User: How does this antibody Fv sit on its target, the HTH-type transcriptional regulator ywnA?

Target: MDTKFAQAIHALVYISETTEIASSQALAKSVGTNPSHIRKITSMLKQAALIESSQGKAGFTLVKPKESITLAEIYQAVHPDKYLFNLHQTPHPQCPIGKRISLVLKPTFDQFKQDLANSLGTKTLSQLIDDLYYSTNNSTL

Starting design: VH: QVQLVQSGAEVKKPGASVKVSCKAFGYTFTGYPMHWVRQAPGQGLEWVGWILPKTGNTNYAQKFQGRVTMTRDTSISTAYMELSRLRSDDTAVYYCARGLRRTPYLAIWGQGTMVTVSS VL: DIQMTQSPSSVSASVGDRVTIACRASESILNGRNWYQQRPGKAPQLLIYAISTLHSGVPSRFSGSGSGTDFTLTINSLQPEDFATYYCQQPGLGTSTFGGGTKLEIK

Here is the predicted structure of the unmutated complex.
Amino acid sequence: MDTKFAQAIHALVYISETTEIASSQALAKSVGTNPSHIRKITSMLKQAALIESSQGKAGFTLVKPKESITLAEIYQAVHPDKYLFNLHQTPHPQCPIGKRISLVLKPTFDQFKQDLANSLGTKTLSQLIDDLYYSTNNSTL
Amino acid sequence: QVQLVQSGAEVKKPGASVKVSCKAFGYTFTGYPMHWVRQAPGQGLEWVGWILPKTGNTNYAQKFQGRVTMTRDTSISTAYMELSRLRSDDTAVYYCARGLRRTPYLAIWGQGTMVTVSS
Amino acid sequence: DIQMTQSPSSVSASVGDRVTIACRASESILNGRNWYQQRPGKAPQLLIYAISTLHSGVPSRFSGSGSGTDFTLTINSLQPEDFATYYCQQPGLGTSTFGGGTKLEIK
């Protein structure tokens, strides 16, 4: 599983909470990634209508309140055409199992995807930000 | 209506302990962090720490580590702050306070509890 | 813990004046910077949170601003009820710190 989801969340938290200009350079520094990668992330978030550019300044702002941004929206923004569980597209195997396995797996995989979407839909950006204020800076896990 | 009601004033000797209570009304006690803030006479506000009533997790200002213990009783929606090995400079009004939502923006304050430490 | 420097420690002003109170945090931090008003004998009351958002019921003559480690409270056209002590607060990650306070007195 790639890190784009976590990086998108980090970028959105920074854009929402920073007291400085939320430029691509500031985001790349905070996230700890190269500028090219952060521009890819911000492009996806902008295309999903989660952030917008500031007029006359380099910087991003949220399009809607942090209370209205779900983790499901953020996930979809950075994985617009991906499925978490892909069915293999094997051509006609000679085995009776191969002929039937996709029909058996699809309902199960569809349920897993729905369960994830439902879970992500119950979490908002504002809830993560609130939890950040009640974190401890203890990295001894 | 949301309200925090604290226990009454205390007079203590140096070396003793004090336990101040804060009872919550009008909201789900376990859903919101509780802060403690003190104010010595004529002085400014000083953050003591917070407790998360749902889990019992706490964090204290460095100055109070080892002397303060924050607890709660969720069955009566009450938070407690205990300060041990009291000194005369612990004389202060002690407030409990709750944030706006779950935030550290302290919108709701108790009436304060005066703790006097004198020989 | 974060250190907070609040200035001035006191201000003498007249009704109708504009007053600005400043705080500086020791570290660059998040957008959770707040202002409180405390009248004598009363608990503090939240005025402004998240740098510039007025709490419910706070008159529009109060405003907040800030960038980096610095943030300010401005009171336009002082009213008699505004003579009180004002505190800034910087919630850190897991902690919190108040400024030393500014007593606003009638001239």

Model: VH P33, H35, W50 and L52 surround target Y134, while VL L30 and P91 rest against target Y133. VH P104 touches both tyrosines. Backbone hydrogen bonds join VL G94 to target Y133 and VL N31 to target E17.

Numbering is sequential along each chain, and residues without a VH or VL label are the target's. All structures and binding effects here are computed, not measured.

User: What does VL I29L/N31K do?

Model: VL I29 only grazes T19, while VL N31 lies against E17 and T19. The pair is predicted to improve binding and becomes the template. VL L29 forms a backbone hydrogen bond with T19. VL K31 keeps the E17 bond, meets T18 and bonds to the S16 backbone, though VL R33 loses T19. Better pairing with this stretch of backbone may explain the gain, but neither replacement is tested alone.

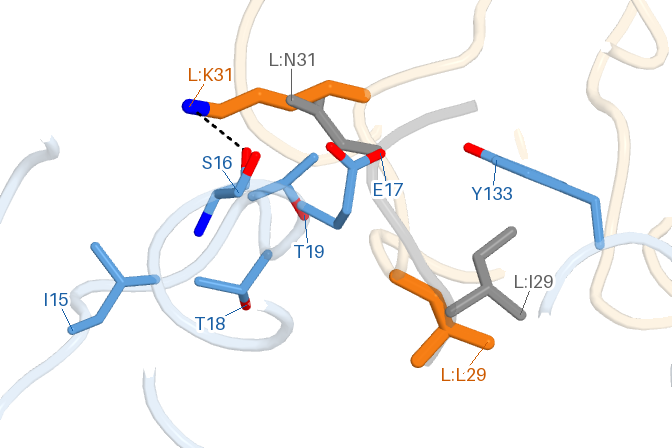
VL I29L/N31K beside target S16 to T19, with old side chains gray, new ones orange and target residues blue. Only one of the repeated predictions is pictured each time, with dashes for its possible hydrogen bonds; only those that persist from model to model count as bonds in the text.

User: And VL P91V, where the proline touches Y133?

Model: The modelled interface improves, so the valine is carried forward. Its partner is still Y133, so the contacts alone don't explain the gain. Valine may fit the ring better or relax the loop.

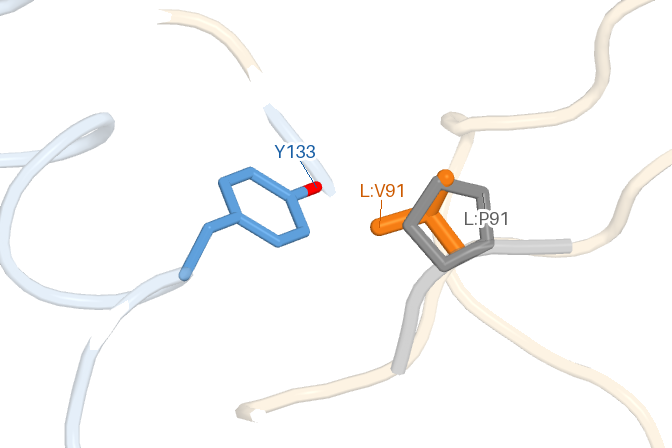
VL P91V beside target Y133.

User: What about VL L30N/G92K?

Model: VL L30 leans on Y133, which VL G92 just brushes. Predicted binding is much weaker, and the template stands. VL N30 touches E17 and Y133, while VL K92 remains marginal. A polar amide may cover the ring less well than leucine, although the lysine could also be responsible.

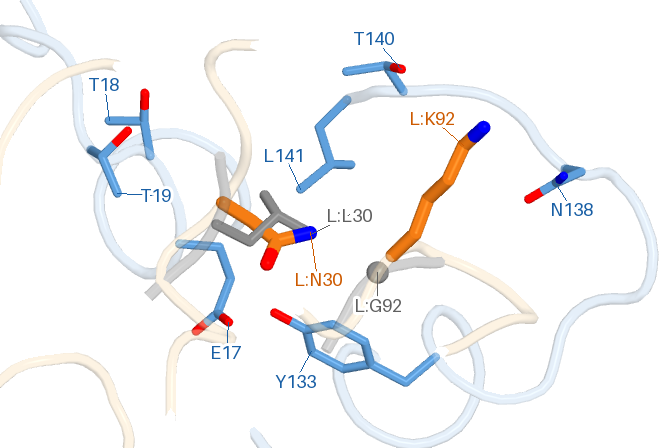
VL L30N/G92K with target E17, Y133 and nearby residues.

User: Suppose VH K54G accompanies the reversion VL L29I/K31N.

Model: VH K54 has no lasting contact, VL L29 bonds to T19, and VL K31 lies along S16 to T18. This mutant is predicted to impair binding and is dropped. VH G54 makes no steady contact either. The backbone pairing with E17 and T19 survives, but VL N31, despite bonding to S16 and T18, nestles only against E17. Reduced packing may contribute, as may a looser VH loop.

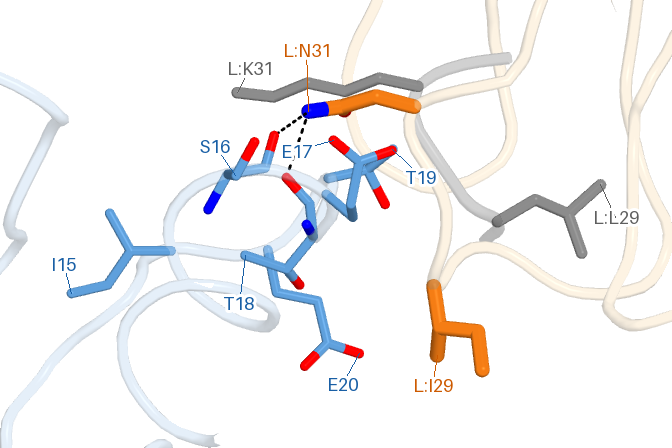
VL L29I/K31N along target I15 to E20.

User: How does VL L93V/G94Y fare?

Model: VL L93 sits against L132 and Y133, and VL G94 bonds to the Y133 backbone. The modelled interface deteriorates sharply, leaving the template unchanged. No reliable binding orientation emerges, so new contacts are unknown. A tyrosine may not fit where glycine approaches so closely.

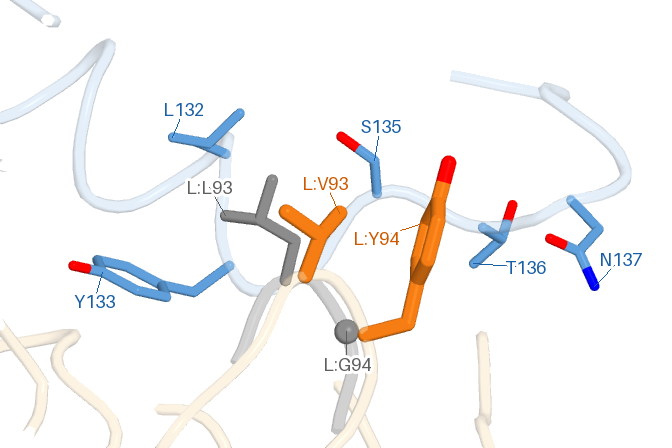
VL L93V/G94Y near target L132, Y133 and S135 to N137.

User: What happens with VH P33I/W50L plus VL I51Y?

Model: Both VH residues flank Y134, with VH W50 also reaching T136, while VL I51 skims T19. The combination is predicted to be severely damaging and is discarded. The antibody cannot be placed with confidence. Disrupting the Y134 pocket is a plausible cause, though the VL replacement cannot be excluded.

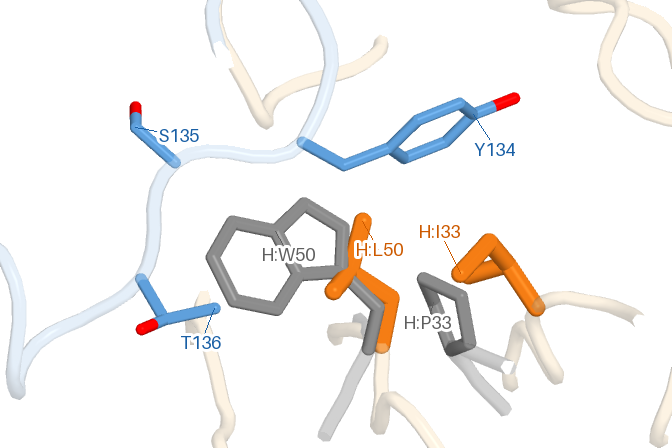
VH P33I/W50L beside target Y134 to T136.

User: VL K31M/G94Q changes the residues whose backbones pair with E17 and Y133. What follows?

Model: Predicted binding is far weaker, so neither is kept. There is no dependable pose to inspect. Replacing VL G94 is again a suspect, and methionine also lacks the amino group that lysine can offer S16.

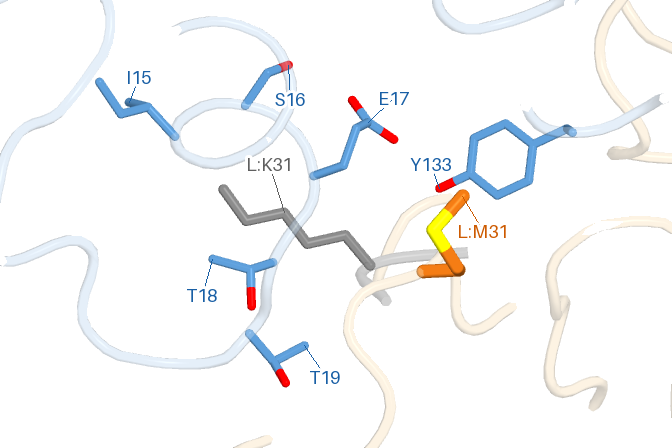
VL K31M, laid onto the template's pose, near target I15 to T19 and Y133.

User: And VL L30V/G92P/G94S?

Model: All three original residues meet Y133, VL G92 only faintly. The mutant is predicted to impair binding greatly and is set aside. VL S94 preserves the backbone bond, but VL V30 and P92 scarcely reach the target. The shorter valine probably covers Y133 poorly, and proline or serine may strain their loop.

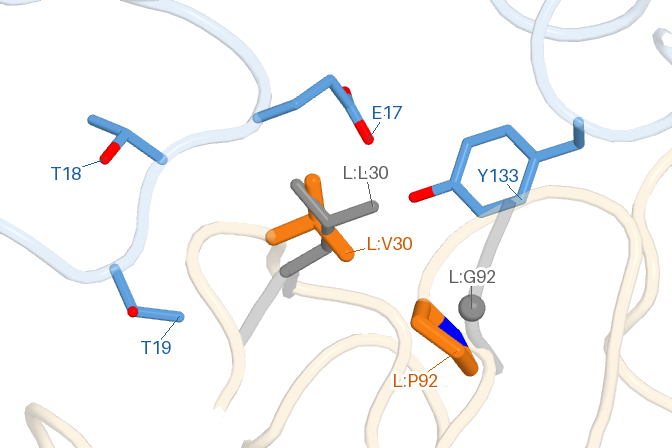
VL L30V/G92P with target E17 to T19 and Y133.

User: What of VH W50Y with VL L30M/G94L?

Model: VH W50 contacts Y134 and T136, while both VL residues engage Y133. The modelled interface deteriorates badly, and the template stays. Without a credible pose, contacts offer no explanation. Still, every mutant replacing VL G94 so far fares poorly, suggesting a need for glycine's small size or flexibility.

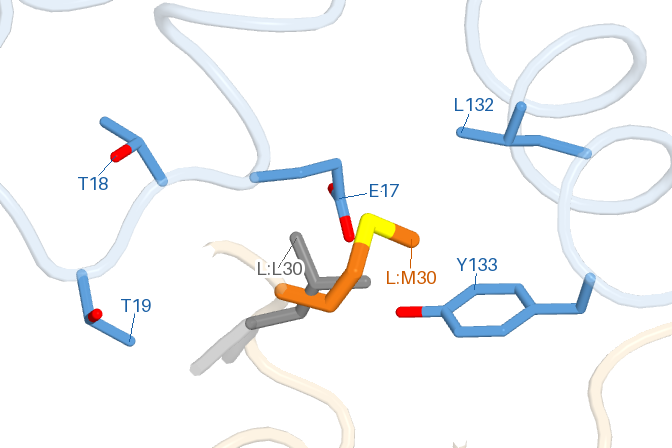
VL L30M near target E17, L132 and Y133.

User: How about VH N57L with VL S28L/V91I?

Model: VH N57 grazes L141, VL S28 grazes T19 and E20, and VL V91 rests on Y133. These replacements are predicted to be highly damaging and are not retained. Both leucines make only glancing contacts, VL I91 hardly meets Y133, and VH T103 loses its hydrogen bond to Y134. The larger isoleucine may shift how the tyrosines sit, but its effect is not isolated.

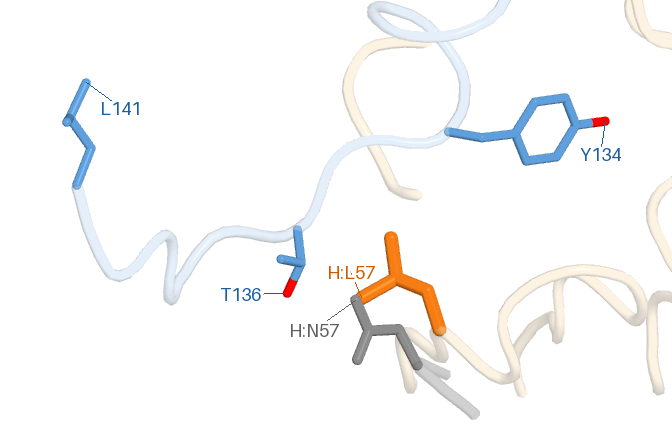
VH N57L with target Y134, T136 and L141.

User: What comes of VH N57R plus VL K31R/L93N?

Model: VH N57 is peripheral, VL K31 lines S16 to T18, and VL L93 covers L132 and Y133. Predicted binding is much weaker, so the template holds. VH R57 bonds to the Y134 backbone, and VH R101 gains a salt bridge with D130. However, VL R31 keeps only E17, VL N93 moves to S139, and VL G94 loses its Y133 bond. The new polar contacts apparently cannot offset those losses.

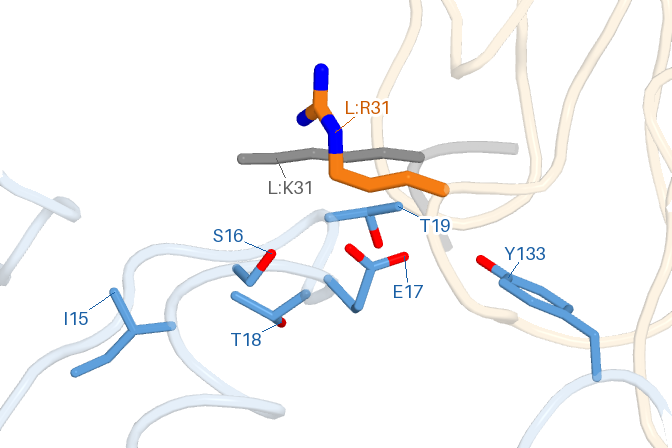
VL K31R beside target I15 to T19 and Y133.

User: VL G32 barely reaches Y133. What does VL G32A do?

Model: It is predicted to be tolerated, with binding about the same, and the template keeps glycine. The added methyl group does settle against Y133, but that contact seems too small to matter alone.

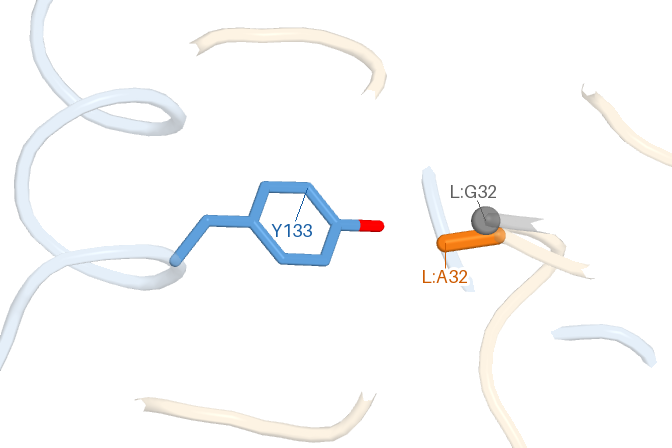
VL G32A beside target Y133.

User: And VH P104V together with VL G32A/G92E?

Model: VH P104 spans Y133 and Y134, while both VL glycines only brush Y133. The combination is predicted to be advantageous and becomes the template. VH V104 retains both tyrosines, VL A32 presses on Y133, and VL E92 stays marginal, while VH R102 loses contact with D130. Since alanine alone changes little, the gain probably involves the other replacements. Valine may fit the rings better, but the contacts don't settle it.

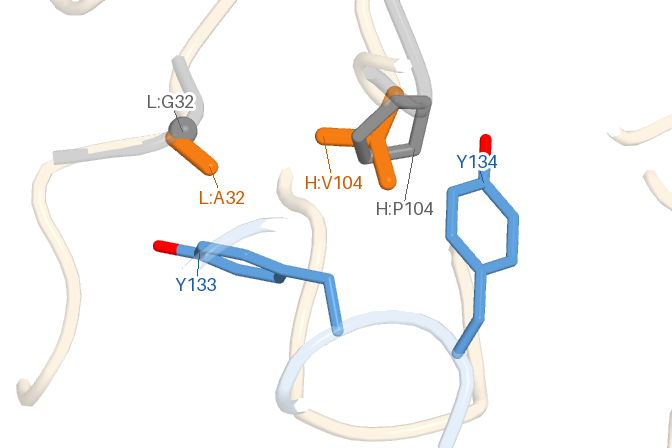
VH P104V and VL G32A around target Y133 and Y134.

User: On this template, what does VH T103S with VL L29I/K31N do?

Model: VH T103 bonds to Y134, VL L29 bonds to T18 and T19, and VL K31 lies along E17 to T19. Predicted binding is essentially unchanged, and the template is retained. The backbone bonds persist. VL N31 packs less widely but bonds to S16, VL I29 reaches E20, and VH Y105 bonds to K66. These gains may compensate, so the value of VL L29 and K31 seems to depend on context.

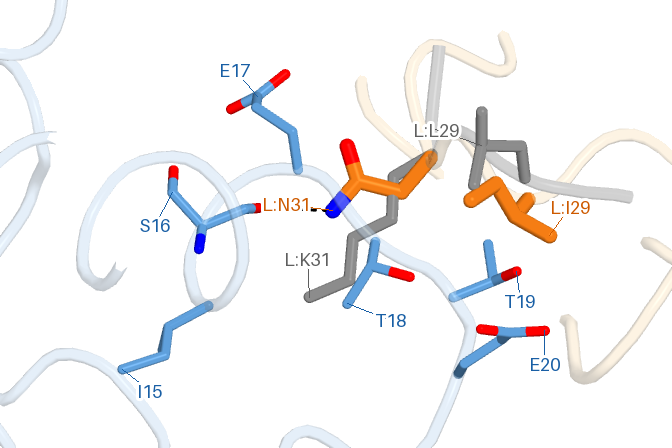
VL L29I/K31N against target I15 to E20.

User: Which design comes out best overall?

Model: The one carrying VH P104V and VL I29L/N31K/G32A/P91V/G92E. Its predicted binding is far stronger than the starting design's, with moderate confidence in the modelled interface.

Final design: VH: QVQLVQSGAEVKKPGASVKVSCKAFGYTFTGYPMHWVRQAPGQGLEWVGWILPKTGNTNYAQKFQGRVTMTRDTSISTAYMELSRLRSDDTAVYYCARGLRRTVYLAIWGQGTMVTVSS VL: DIQMTQSPSSVSASVGDRVTIACRASESLLKARNWYQQRPGKAPQLLIYAISTLHSGVPSRFSGSGSGTDFTLTINSLQPEDFATYYCQQVELGTSTFGGGTKLEIK

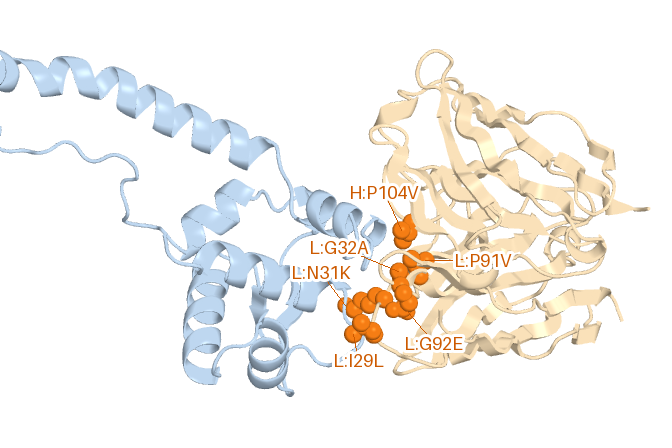
The whole final complex, with the target pale blue, the binder pale orange and side chains that differ from the start as orange spheres.

User: What does this target want from a binder?

Model: The predictions favor a snug, largely nonpolar enclosure for Y133 and Y134. VH P33, W50 and L52 line the Y134 pocket, where VH H35 adds a hydrogen bond. Y133 suits leucines at VL 30 and 93 and valine at VL 91, with VH V104 bridging both rings.

They also favor backbone pairing, from VL 29 and 31 to T19 and E17, and from a glycine at VL 94 to Y133. Leucine and lysine suit VL 29 and 31, though isoleucine and asparagine can pair too.

They disfavor replacing VL G94 or VH W50, and putting shorter or polar side chains at VL 30 or 93, although each of these warnings rests on mutants with several replacements.